Reading side-chain swaps in a minibinder for a mitomycin resistance protein

The target, a mitomycin resistance protein from Burkholderiales: MSIKPPEKATRALECRSLEQIPNIGYALAADLRSIGIQWPADLIGRNAFALYLMLCKHTGVLQDPSVLDTFLAAVDFMSGSPAAPWWHYTAIRKEKYGQALQTLIDDDRSAPHRVEEAFAMYGP

The starting binder, 66 residues long: MSEYEILKIAIKELIKIAEELVKKHGDKFLEIYEQAKALYRKAGDSTPEELKRTIKEMREVIEKLL

The binder's second and third helices face the target's Pro85, Trp86 and Trp87, with further contacts around Lys8, Asn23 to Leu28, Asp64 and Lys94. All structures and binding outcomes here are predictions, with no experimental measurement behind them. Each mutant alters the baseline, the best binder so far.

1. Problem: Binder Asp45 hydrogen-bonds to the backbone of target Gly25, Ala27 and Leu28. Binder Glu50 touches target Lys8 and bonds to Asn23's backbone, while binder Glu57 meets target Trp87 and His88. What do D45N, E50N and E57S do together? Solution: The modelled interaction gets much weaker, and no reliable pose emerges. Removing three carboxylates probably disrupts several hydrogen bonds, though no single swap can be blamed.

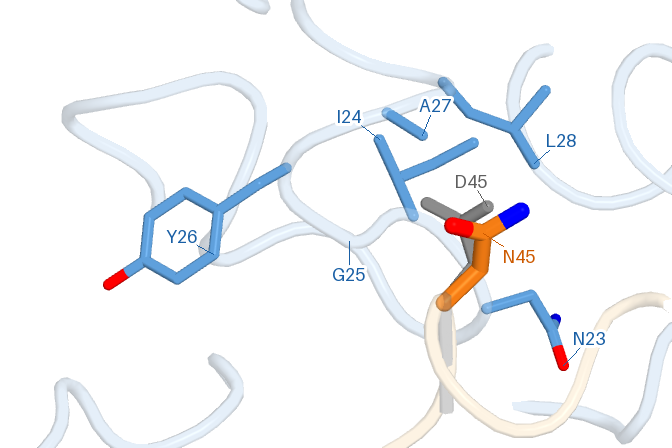
D45N overlaid on the baseline pose by target Asn23 to Leu28, with the old side chain gray, the new one orange and target residues blue. These views use one predicted model apiece and draw its polar contacts as dashes; the text goes by what most predictions agree on, which may be fewer bonds.

2. Problem: Met58, in the binder's third helix, packs against target Trp87. How does M58V fare? Solution: It is predicted to be very harmful, leaving the binder's placement uncertain. Short, branched valine probably cannot reach the indole ring as flexible methionine does.

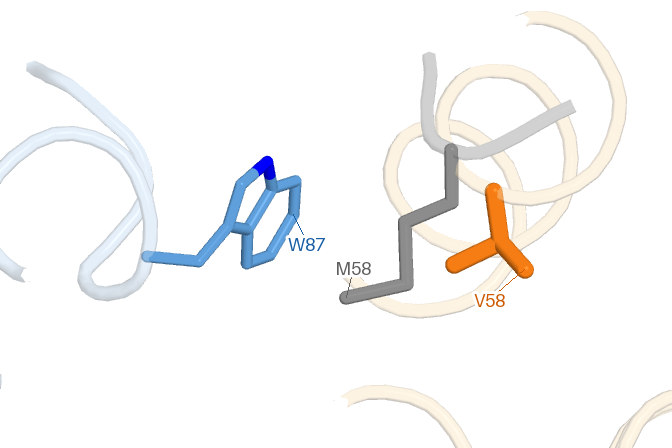
M58V beside target Trp87.

3. Problem: In the second helix, binder Lys42 touches target Ser66 and hydrogen-bonds to Thr70, and binder Asp45 holds the target backbone around Gly25. What follows from K42F with D45E? Solution: This mutant is predicted to bind more tightly and becomes the baseline. Phe42 lies against target Asp64 and Val67, while Glu45 keeps all of aspartate's contacts. Added nonpolar packing may explain the gain, but neither swap is tested alone.

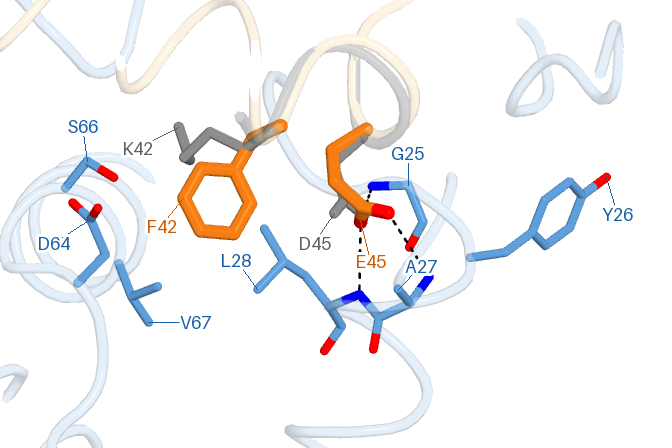
K42F and D45E with target Gly25 to Leu28, Asp64, Ser66 and Val67.

4. Problem: Binder Phe42 rests on target Asp64 and Val67, binder Glu57 bonds to target His88, and both Glu57 and Val61 of the binder touch target Trp87. What about F42M, E57I and V61F? Solution: Predicted binding is far weaker, with no dependable pose. Isoleucine cannot make the histidine bond and phenylalanine may crowd Trp87, but the effects are inseparable.

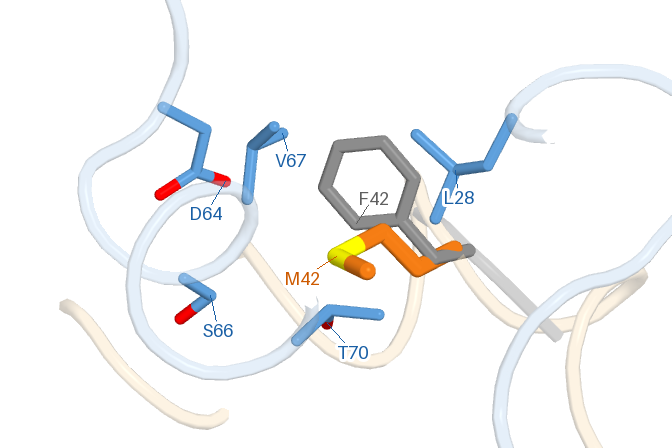
F42M among target Leu28, Asp64, Ser66, Val67 and Thr70.

5. Problem: Binder Gln35 packs on target Trp87 and hydrogen-bonds to its backbone and to Thr90. Binder Thr54 also touches that tryptophan. How do Q35F and T54V affect binding? Solution: The pair is predicted to be strongly harmful, and the complex is poorly defined. Both swaps remove polar groups, and losing glutamine's hydrogen bonds is a plausible cause.

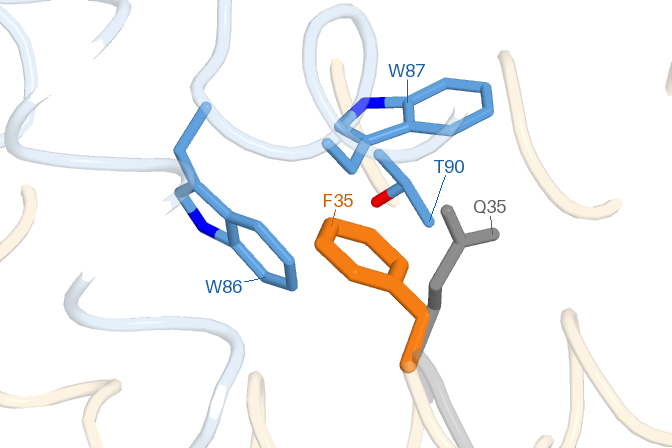
Q35F overlaid on the baseline pose near target Trp86, Trp87 and Thr90.

6. Problem: Binder Glu45 bonds to the target backbone at Gly25, Ala27 and Leu28, and binder Glu57 to target His88. What happens with E45Y and E57I? Solution: The modelled interaction weakens sharply and yields no trustworthy pose. Position 45 faces the start of a target helix, where exposed backbone NH groups typically welcome a carboxylate. Tyrosine probably fits badly there, although E57I may contribute.

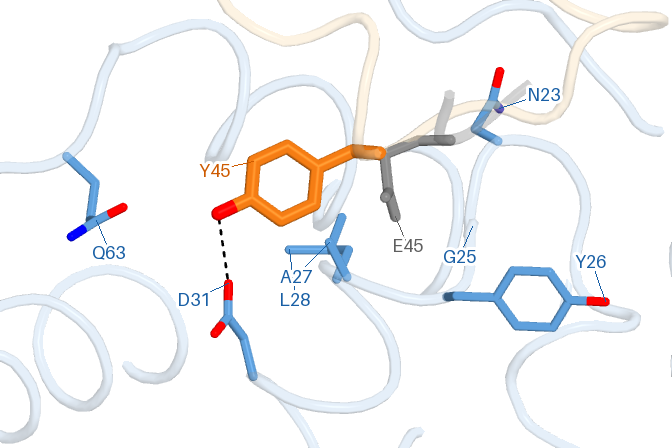
E45Y near target Asn23, Gly25 to Leu28, Asp31 and Gln63.

7. Problem: Binder Glu31 touches target Thr90 and forms a salt bridge with Lys94. Binder Glu50 contacts target Lys8 and Asn23. What is expected of E31Y with E50L? Solution: The mutant is predicted to bind much more weakly, without a settled position. Tyrosine cannot form the salt bridge, nor can leucine's side chain hydrogen-bond, and either loss could matter.

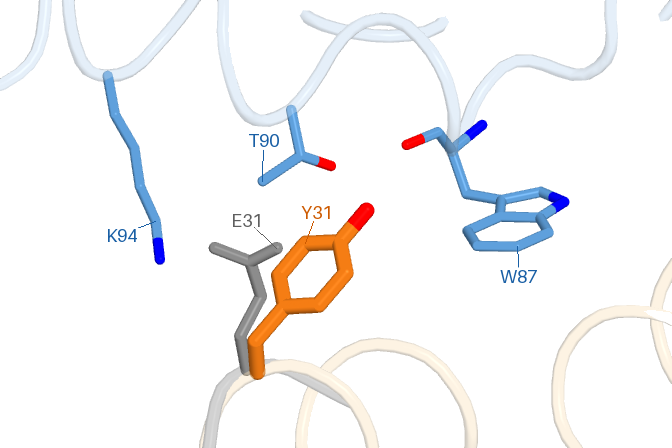
E31Y overlaid on the baseline pose by target Trp87, Thr90 and Lys94.

8. Problem: Binder Glu50 lies along target Lys8 and reaches Asn23's backbone. What does E50D, one carbon shorter, do alone? Solution: It is predicted to be very harmful, and no convincing pose remains. The charge is unchanged, so reach seems to matter here.

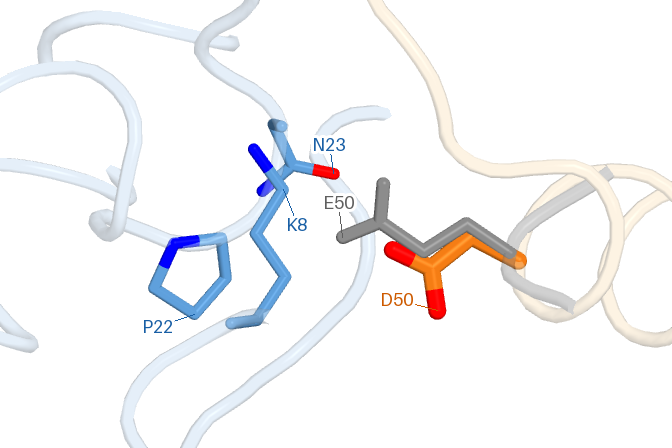
E50D overlaid on the baseline pose near target Lys8, Pro22 and Asn23.

9. Problem: Tyr4, in the binder's first helix, packs on target Lys4, and binder Gln35 bonds to target Trp87 and Thr90. How do Y4E and Q35T fare? Solution: The modelled interaction gets far weaker. Glu4 has no stable partner, and Thr35 still touches Trp87 but loses glutamine's hydrogen bonds. Binder Glu31 lets go of target Thr90 and Lys94, and binder Pro48 of target Lys4, although binder Phe42 gains target Ser66. Threonine may be too short to secure this end of the interface.

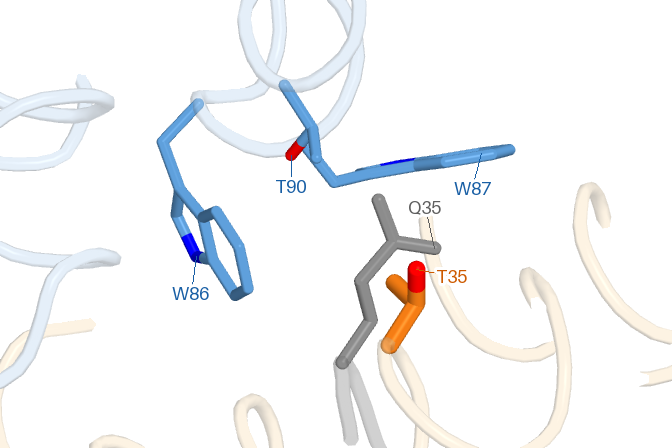
Q35T beside target Trp86, Trp87 and Thr90.

10. Problem: Binder Glu50 both packs on target Lys8 and hydrogen-bonds to Asn23. What comes of E50I? Solution: A large drop in binding is predicted, with no credible pose. Considered alongside E50D, this suggests the position needs both length and a polar tip.

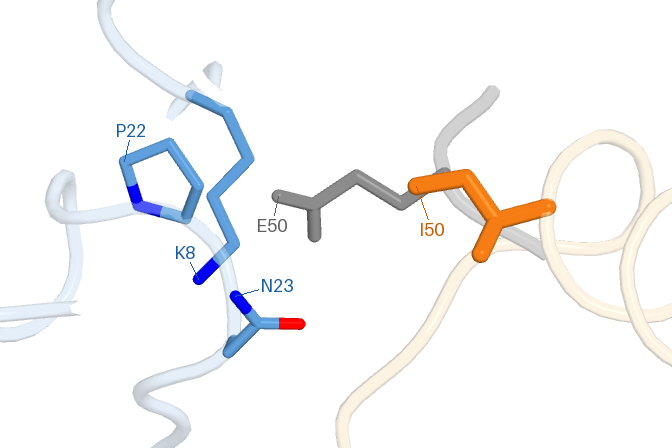
E50I near target Lys8, Pro22 and Asn23.

11. Problem: Binder Ala38 touches target Trp86, binder Glu50 meets target Lys8 and Asn23, and binder Glu57 meets target Trp87 and His88. What do A38G, E50N and E57K do? Solution: Together they are predicted to be severely harmful, leaving the pose unresolved. Shortening position 50 might suffice, but glycine also removes a packing methyl and lysine reverses a charge.

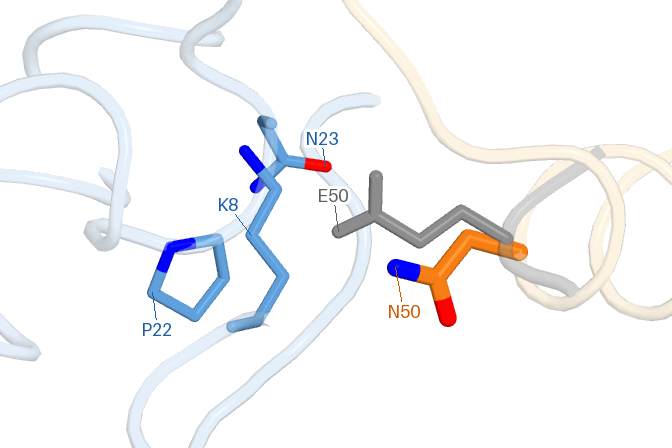
E50N overlaid on the baseline pose by target Lys8, Pro22 and Asn23.

12. Problem: Ser46, in the loop between the binder's second and third helices, only grazes target Pro5. What is the effect of S46P? Solution: The mutant is predicted to bind far more weakly and finds no reliable placement. So faint a contact cannot readily explain this. Rigid proline may distort the loop next to binder Glu45.

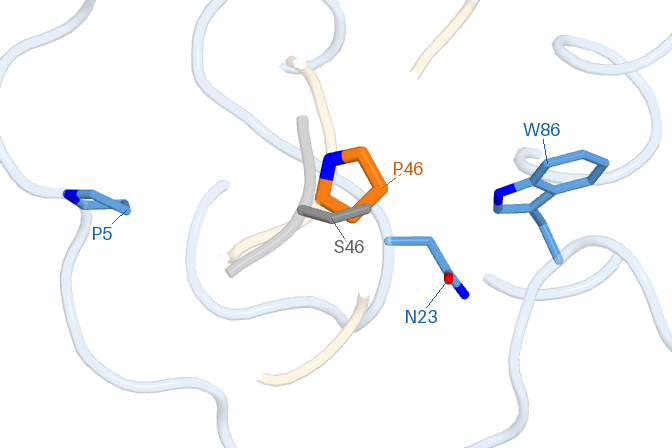
S46P with target Pro5, Asn23 and Trp86.

13. Problem: Binder Ser46 again starts with just a glancing contact to target Pro5. What is the effect of S46Q? Solution: The modelled interaction gets much stronger, making this the new baseline. Gln46 hydrogen-bonds to target Asn23, and binder Thr54 gains a bond to target Trp87. The longer amide side chain probably bridges a gap that serine cannot.

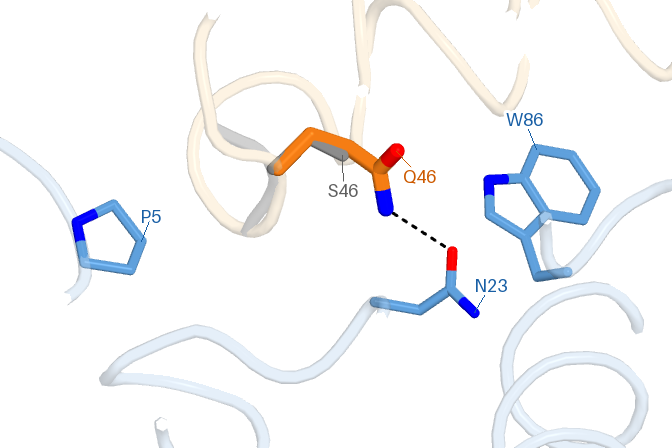
S46Q with target Pro5, Asn23 and Trp86.

14. Problem: Binder Tyr4 touches target Lys4, binder Arg41 forms a salt bridge with target Asp64, and binder Thr54 packs on and bonds to target Trp87. How do Y4Q, R41K and T54N fare? Solution: The set is predicted to be helpful and is carried forward. Lys41 keeps the salt bridge, and Asn54 keeps its hydrogen bond while shifting its packing to target Pro85. Gln4 makes no lasting contact, and binder Leu39 leaves target Trp86. These contacts do not clearly explain the gain, but Tyr4 looks dispensable, which points toward Q35T in mutant 9.

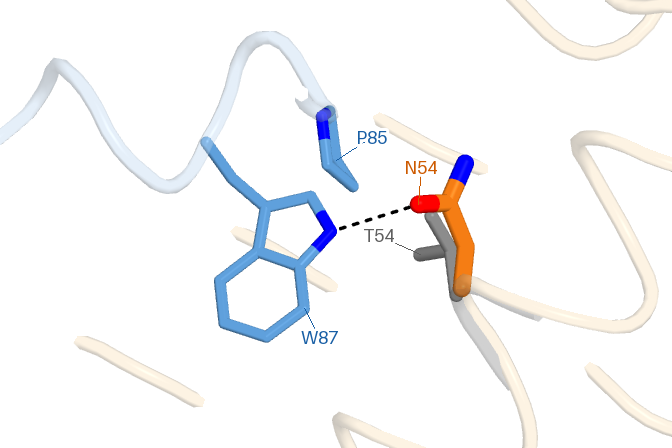
T54N beside target Pro85 and Trp87.

15. Problem: Binder Met58 lies against target Trp87. What does M58D do? Solution: Predicted binding becomes far weaker, with no well-defined complex. Aspartate is short, like valine, and also places a charge against the ring, so a long nonpolar side chain seems preferred.

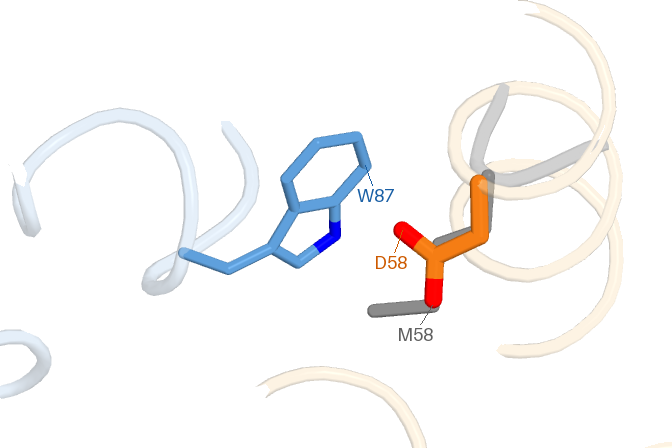
M58D overlaid on the baseline pose beside target Trp87.

16. Problem: Binder Gln35 bonds to target Trp87 and Thr90, and binder Ala38 packs on target Trp86. What results from Q35S with A38N? Solution: The modelled interaction is much weaker. Ser35 touches Trp87 but loses the hydrogen bonds. Asn38 stays on Trp86 and bonds to target Ser66, which binder Phe42 now also touches. Binder Glu31 leaves target Thr90, and binder Arg53 and Asn54 leave target Pro85. The lost glutamine bonds are a likely cause, though bulkier Asn38 may also shift the helix.

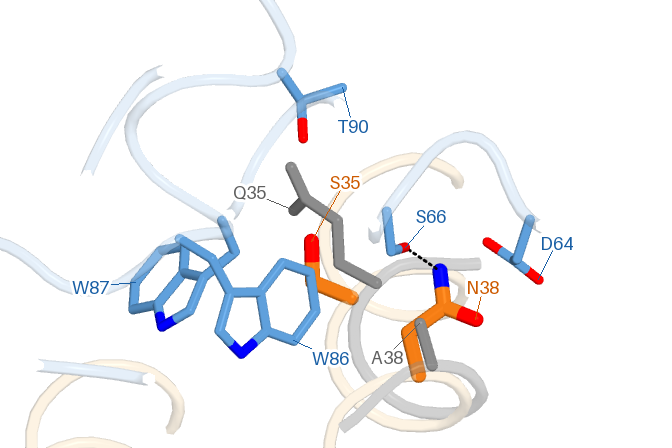
Q35S and A38N with target Asp64, Ser66, Trp86, Trp87 and Thr90.

The best design is mutant 14, which carries Y4Q, R41K, K42F, D45E, S46Q and T54N. Its interface is modelled confidently, and it is predicted to bind far more tightly than the starting binder.

Its sequence: MSEQEILKIAIKELIKIAEELVKKHGDKFLEIYEQAKALYKFAGEQTPEELKRNIKEMREVIEKLL

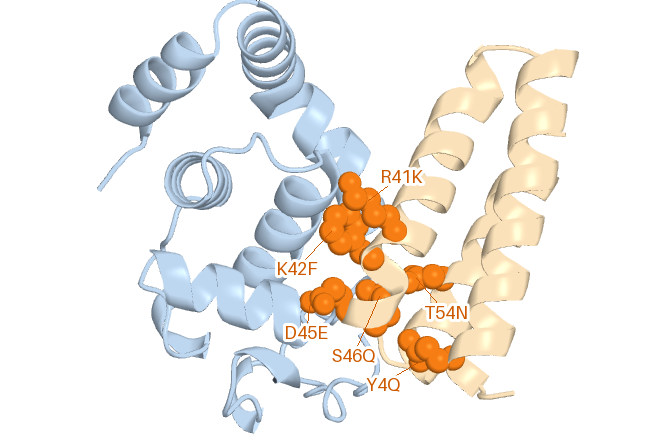
The whole final complex, with the target pale blue, the binder pale orange and the side chains changed from the start as orange spheres.

The predictions favor a binder that surrounds target Trp87 and fastens to the backbone from Asn23 to Leu28. Single swaps give the clearest evidence, supporting methionine at binder position 58 against Trp87, glutamate at 50 by Lys8 and Asn23, and glutamine at 46 reaching Asn23.

Combined swaps more tentatively favor binder Gln35 bonding to target Trp87 and Thr90, a carboxylate at 45, and glutamates at 31 and 57 for target Lys94 and His88. They also support binder Ala38 on target Trp86, a positive charge at 41 for Asp64, phenylalanine at 42 over Val67, and a hydrogen-bonding side chain at 54. The changes to avoid, by these predictions, are shortening side chains 35, 50 or 58, putting proline at 46, and replacing hydrogen-bonding groups at 35, 45, 50 or 57 with hydrophobic bulk.